The target is an Fe-S oxidoreductase from an unclassified Sulfuricurvum, possibly just one domain of it.

Target sequence: MQTVIPATATTPKITIDKSRNFFSFEGESFPEDVKAFFDPIMSPIESHLRSLNDSQVTFEFFLTYFNSASTKVFFNLFTLLEDVSEFNLINVDWKFHAEDDTAEEFGREFQEDLSNVNFNFVAI

Starting binder sequence: SFSLRQIERILDLFILKAVEKARKGDKNAIENLRKKVSSLLSEFFGPETVKRILKEVEEEVKERLKEQ

The two are predicted to dock like this:
Amino acid sequence: MQTVIPATATTPKITIDKSRNFFSFEGESFPEDVKAFFDPIMSPIESHLRSLNDSQVTFEFFLTYFNSASTKVFFNLFTLLEDVSEFNLINVDWKFHAEDDTAEEFGREFQEDLSNVNFNFVAI
Amino acid sequence: SFSLRQIERILDLFILKAVEKARKGDKNAIENLRKKVSSLLSEFFGPETVKRILKEVEEEVKERLKEQ
Repeated sequence: MQTVIPATATTPKITIDKSRNFFSFEGESFPEDVKAFFDPIMSPIESHLRSLNDSQVTFEFFLTYFNSASTKVFFNLFTLLEDVSEFNLINVDWKFHAEDDTAEEFGREFQEDLSNVNFNFVAI
Repeated sequence: SFSLRQIERILDLFILKAVEKARKGDKNAIENLRKKVSSLLSEFFGPETVKRILKEVEEEVKERLKEQ
């Protein structure tokens, strides 16, 4: 029921729990082939989210570094979250070390254009 | 505080968003990008460096907009 893709030196730990509508991304992301790593992960998530109505969904991010190619993946994910928020309650917990100004800045920049996704910023 | 590499990564997200807004027909996408880049960079660089980086950022957006 829950799928956990373990972290590697270049890719985050990813938790996928469709039964609880809970998804998390933790660690660093700079895979050599971003598309090859993320496409098999994001496509099933997109299919699941688009099948939902009147559901509550929670995404958790605790990213300490990600390269520009990964940034595009997360940007597209947030765009999808805005799309499905028309029919569902979408929560995002953006976690960052309190001293990590860069992680906080990215979270706020991702949030900027998302009018119907509930961002919670959690300094740790 | 931001390192130079961190600033570059933040600029990459600014560029990505501006390209997507322009593709959706936002006629103010480039001007809004200029304002955000200027605001970020003016805390770290002098006016000539900010002007040069703005030129590079605008060229990057225009180049990506030519791609379909």

All structures and binding effects described here are predicted by computation, and none has been measured.

What does Arg9Pro/Ile10Met do in the binder's first helix?

Prediction: The pair is expected to help and is carried forward. Arg9 lay against target Tyr65 and Phe106 and hydrogen-bonded to the Phe66 backbone, whereas proline rests on Asn67. Met10 keeps isoleucine's contacts with target Glu105 and Phe106 and also reaches Glu109. Binder Arg5 and Gln6 now meet target Tyr65, so a compact residue 9 may let its neighbours settle in.

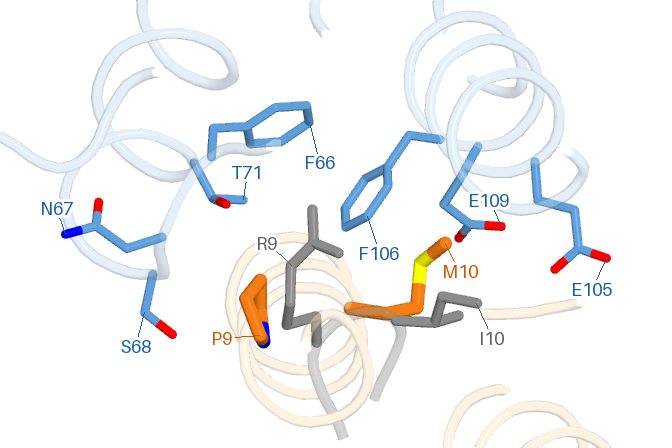
Arg9Pro/Ile10Met near target Asn67, Phe106 and Glu109, with old side chains gray, new ones orange and target residues blue. These views use one predicted model apiece and draw its polar contacts as dashes; some don't hold up in repeat predictions, and the text doesn't count them.

How does Lys17Asn/Lys21Ser fare, farther along that helix?

Prediction: It comes out level, so the running best stands. Both lysines lose their salt bridges to the target's acidic patch of Glu109, Glu112 and Asp113. Hydrogen bonds from Asn17 to Glu109 and Ser21 to Asp113 may compensate.

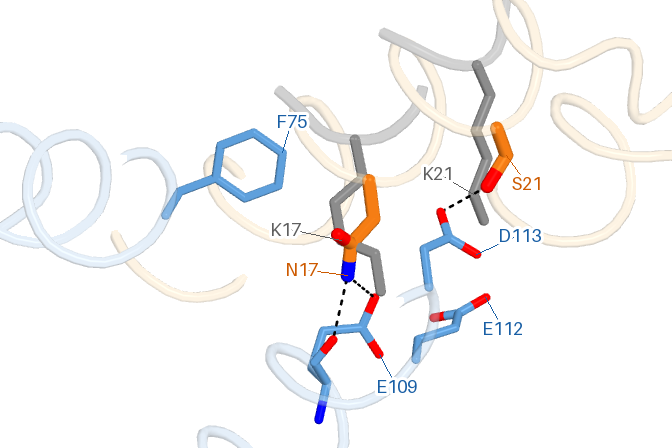
Lys17Asn/Lys21Ser beside target Glu109, Glu112 and Asp113.

What follows from Asp12Glu/Leu13Met/Lys17Arg?

Prediction: No real change is expected, and the candidate is set aside. Glu12 trades a hydrogen bond to target Ser68 for contact with Thr71. Met13 stays on target Phe106 and Phe110 but leaves Thr71 and Phe75, while Arg17 retains salt bridges to Glu109 and Asp113. Broadly similar chemistry may explain the tie.

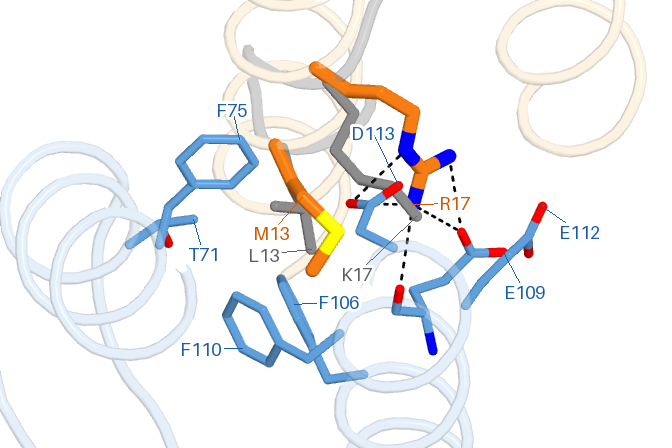
Leu13Met/Lys17Arg with target Phe75, Phe106, Glu109 and Phe110.

What happens with Arg5Asp/Met10Arg?

Prediction: This is a predicted loss. Asp5 gives up arginine's contact with target Tyr65, and binder Phe2 slips off Thr102 and Glu105. Arg10 gains a salt bridge to target Glu109, but a charged group may sit poorly beside the nonpolar ring of Phe106.

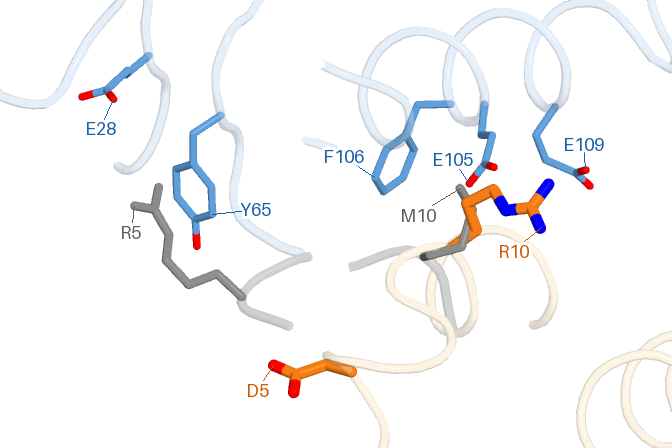
Arg5Asp/Met10Arg near target Tyr65, Phe106 and Glu109.

Where does Asp12Met/Glu20His/Lys21Arg land?

Prediction: It comes out ahead and becomes the running best. Met12 exchanges aspartate's hydrogen bond to target Ser68 for packing on Ser68 and Thr71. His20 stays on target Phe75, and Arg21 preserves the salt bridges to Glu112 and Asp113. Removing two negative charges plausibly suits this acidic surface, though no single replacement can take the credit.

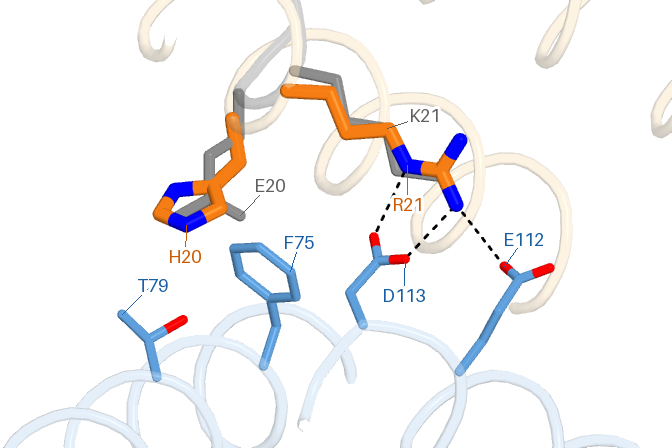
Glu20His/Lys21Arg beside target Phe75, Glu112 and Asp113.

What is the effect of Pro9Leu/His20Tyr?

Prediction: The pair is expected to hurt. Leu9 adds contact with target Ser68, and Tyr20 extends from Phe75 to Thr79. However, binder Ser1 and Ser3 lose backbone hydrogen bonds to the target, and Gln6 leaves Tyr65. Leucine's bulk may displace the start of the binder.

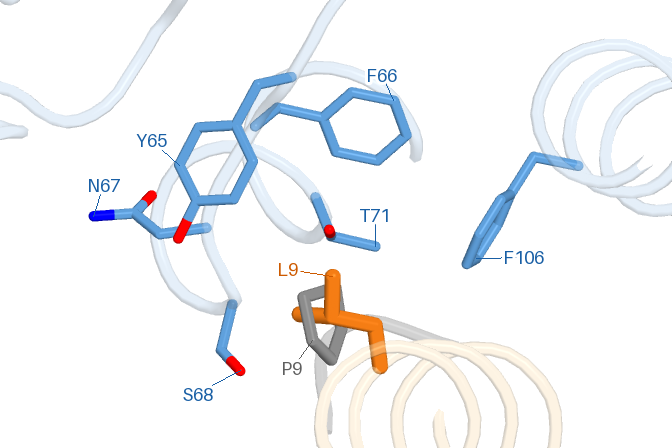
Pro9Leu near target Asn67, Ser68 and Phe106.

How about Pro9Ala/Glu43Arg?

Prediction: A gain is predicted, and both replacements are kept. Ala9 retains the contacts with target Asn67 and Phe106, and its backbone hydrogen-bonds to Ser68. Unlike proline, alanine has a backbone NH to donate. On the binder's second helix, Glu43 had no lasting partner, whereas Arg43 forms a salt bridge with target Glu105. Either could account for the gain.

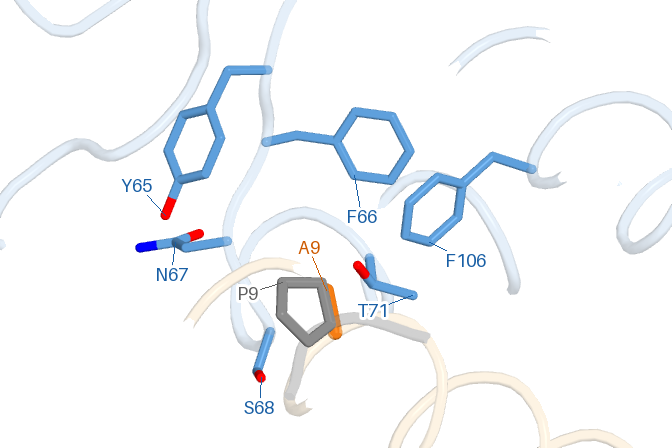
Pro9Ala with target Asn67, Ser68 and Phe106.

What does Ser3Thr/Leu13Phe bring?

Prediction: The candidate comes out far behind. Position 3, in the binder's opening loop, only grazed target Tyr65 and now has no steady partner. Phe13 keeps leucine's contacts with target Thr71, Glu109 and Phe110 and adds Phe75. Meanwhile, binder Lys17 leaves Phe75 and Ala9 loses its bond to Ser68, suggesting that a rigid ring crowds the centre of the interface.

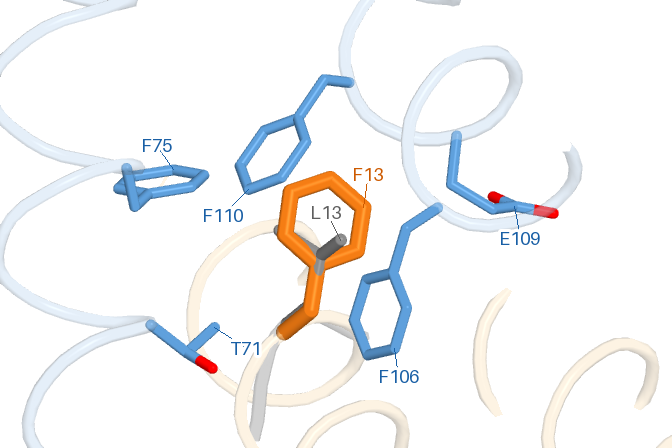
Leu13Phe among target Thr71, Phe75, Phe106 and Phe110.

How does the binder take Met10Trp/Lys36Arg/Arg43Tyr?

Prediction: These are expected to hurt. Trp10 touches the same target residues as methionine, but binder Phe2 loses Thr102, Glu105 and Phe106, perhaps displaced by the large ring. On the second helix, Arg36 keeps lysine's salt bridges to target Glu109 and Glu112, while uncharged Tyr43 forfeits the one to Glu105.

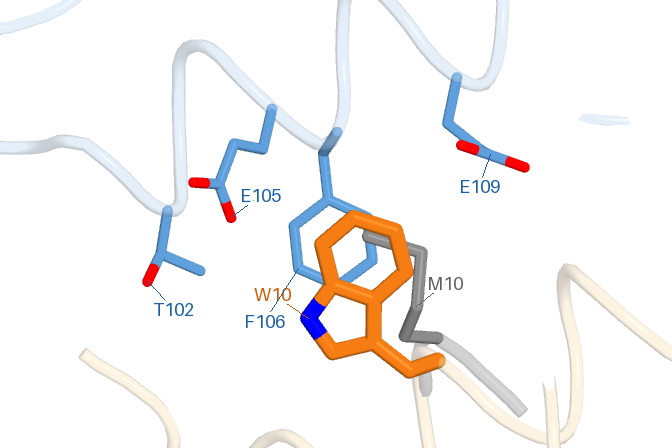
Met10Trp beside target Glu105, Phe106 and Glu109.

What comes of Lys17Tyr/Arg21Lys?

Prediction: The result is a predicted loss. Tyr17 lies against target Phe75, Phe110 and Asp113, but lacks lysine's salt bridges and its hydrogen bond to the Glu109 backbone. Lys21 pairs with target Asp113 and no longer with Glu112. Ring packing seems a poor substitute for polar bonds here.

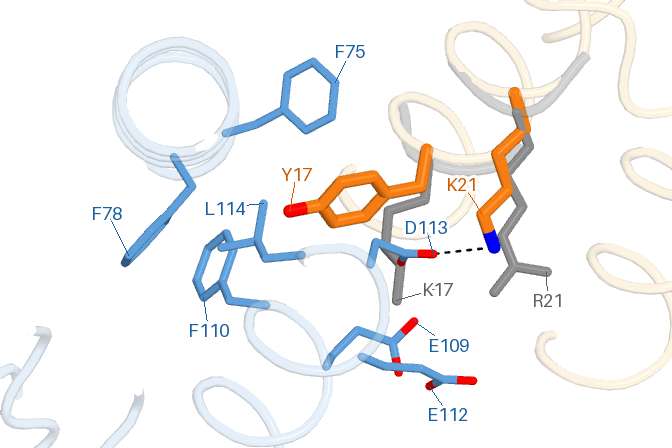
Lys17Tyr/Arg21Lys near target Phe75, Glu109, Glu112 and Asp113.

How does Leu16Met/His20Phe compare?

Prediction: It is about even with the running best, which stays. Met16 covers target Lys72 and Phe75 as leucine did, and Phe20 adds Thr79 to histidine's contact with Phe75. This end of the interface appears tolerant of such nonpolar side chains.

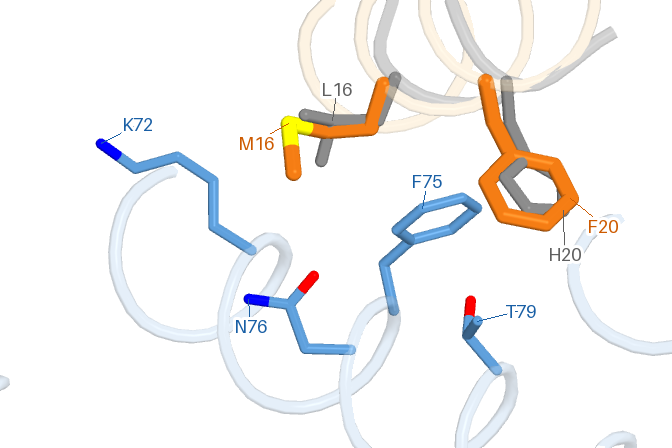
Leu16Met/His20Phe with target Lys72, Phe75 and Thr79.

What about Ala9Leu/Phe14Tyr?

Prediction: The pair falls behind in the prediction. Tyr14 rests on target Glu109 just as phenylalanine did. Leu9 presses against target Ser68, and the backbone hydrogen bonds to it from binder positions 8 and 9 disappear. Leu9 has again accompanied a loss, which suggests limited room.

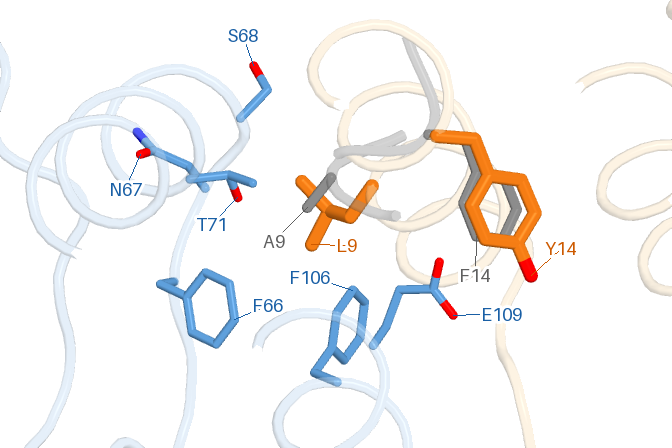
Ala9Leu/Phe14Tyr near target Asn67, Ser68 and Glu109.

Where does Ser1Gln/Phe14Arg/Lys17Asn leave the binder?

Prediction: A loss is expected. Position 1 loses its backbone hydrogen bond to target Thr102, though Phe2 gains one. Arg14 adds a salt bridge to target Glu109, while Asn17 keeps hydrogen bonds there but surrenders lysine's salt bridges and Phe75 contact. Asn17 appeared in an earlier tie, so it may not be the sole cause.

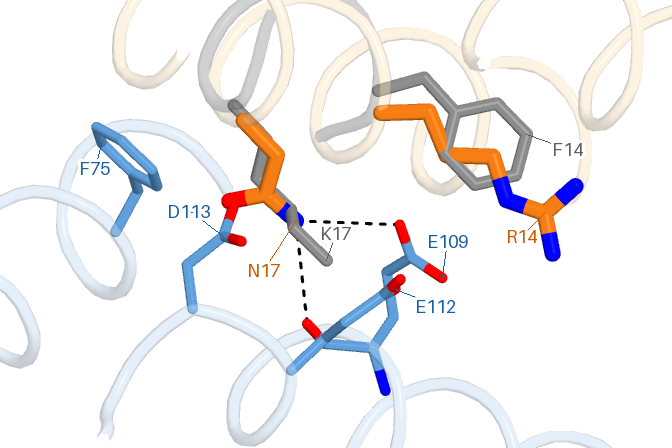
Phe14Arg/Lys17Asn beside target Phe75, Glu109 and Glu112.

What does Gln6Asp/Ala9Arg/Arg43Lys change?

Prediction: The combination is expected to hurt. Arg9 regains its original contacts with target Tyr65 and the Phe66 backbone but lacks alanine's bond to Ser68. Asp6 leaves target Tyr65, and Lys43 makes no steady contact with Glu105. Arginine's longer reach may matter at position 43.

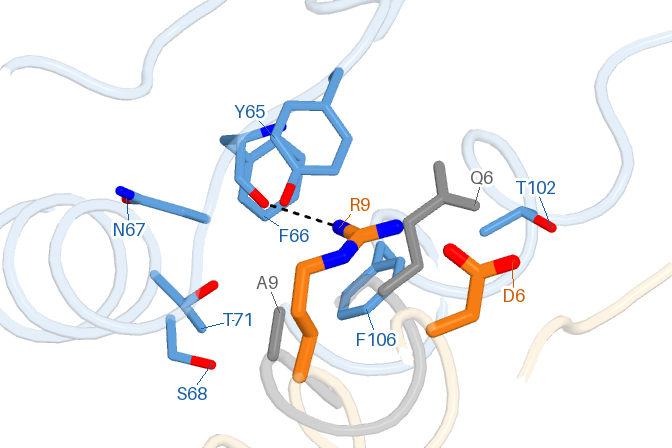
Gln6Asp/Ala9Arg near target Tyr65, Phe66, Ser68 and Thr102.

How does Met10Leu/Lys17Gln perform?

Prediction: It comes out behind in the prediction. Leu10 keeps target Glu105 and Phe106 but falls short of Glu109. Gln17 hydrogen-bonds to target Glu109, without lysine's salt bridges or Phe75 contact. Both replacements reduce contact around Glu109, a plausible source of the loss.

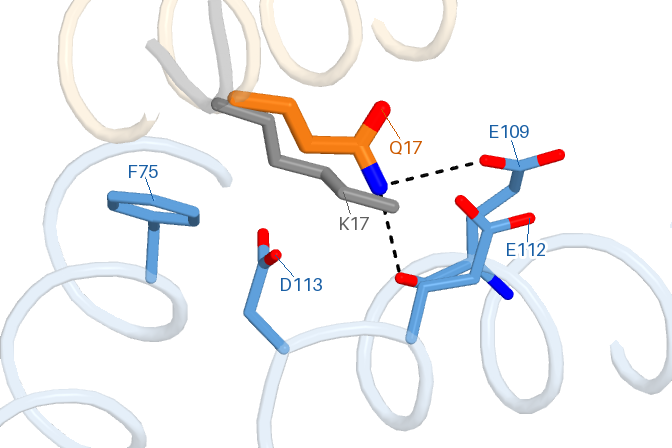
Lys17Gln with target Phe75, Glu109 and Glu112.

What happens with Phe2Met/Gln6Ser, near the binder's start?

Prediction: Little difference is expected, and neither is adopted. Met2 keeps target Thr102 but lets go of Glu105 and Phe106, and Ser6 only brushes Tyr65, Thr102 and Phe106. The contacts do not explain why this costs so little.

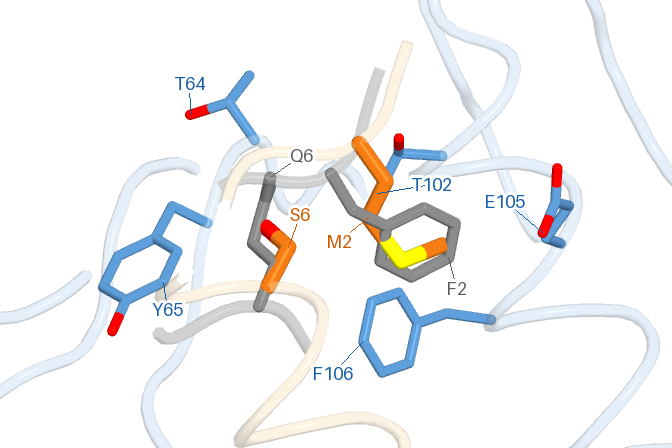
Phe2Met/Gln6Ser near target Tyr65, Thr102 and Phe106.

What results from Phe2Met/Arg5Asp/Glu8Asn?

Prediction: The candidate is level with the running best and is not kept. Met2 again touches only target Thr102. Asp5 now stays against target Tyr65 and hydrogen-bonds to it. Asn8 preserves the bond to target Ser68, which comes from the backbone and so need not depend on the side chain.

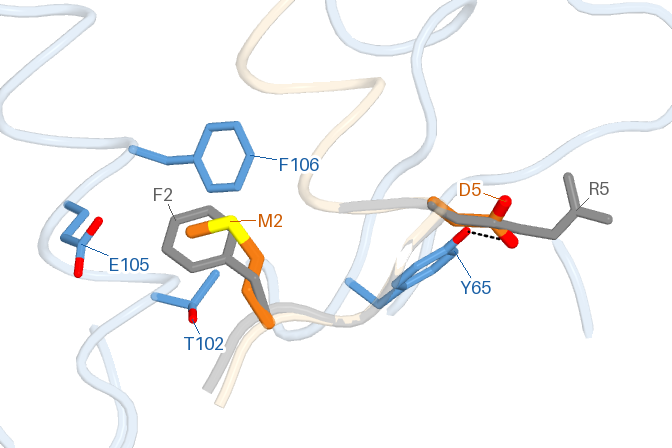
Phe2Met/Arg5Asp beside target Tyr65, Thr102 and Glu105.

The best design overall carries Arg9Ala/Ile10Met/Asp12Met/Glu20His/Lys21Arg/Glu43Arg. It comes out far ahead of the start in the prediction, with a confidently modelled interface.

Final binder sequence: SFSLRQIEAMLMLFILKAVHRARKGDKNAIENLRKKVSSLLSRFFGPETVKRILKEVEEEVKERLKEQ

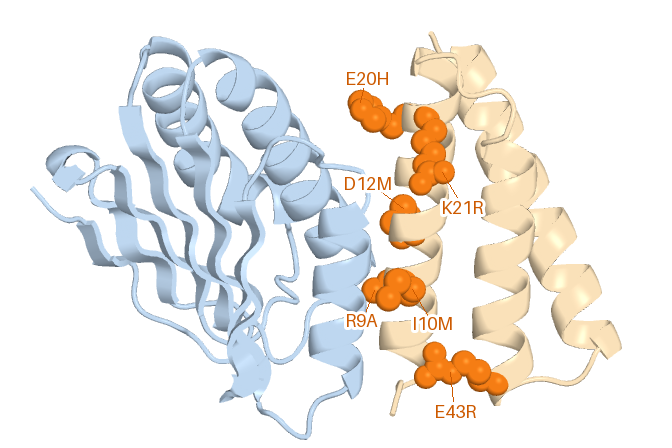
The final complex, with the target pale blue, the binder pale orange and side chains that differ from the start as orange spheres.

For this target, the predictions favor a binder helix with a nonpolar face and positive charges alongside, although every candidate combined replacements and individual roles are inferred. The nonpolar face uses Met10 on target Phe106 and Glu109, Met12 on Ser68, Leu13 on Thr71 and Phe110, and Leu16 and His20 on Phe75. Position 9 does best small, with its backbone free to bond to target Ser68. Binder Lys17, Arg21 and Lys36 meet the acidic patch of Glu109, Glu112 and Asp113, and Arg43 reaches Glu105. Binder positions 2, 16 and 20 appear more forgiving.

The predictions disfavor leucine or arginine at binder position 9, tryptophan or arginine at 10, and losing the salt bridge from 43. Removing the charge at 17 usually accompanies a predicted loss, and the largest comes with phenylalanine at 13.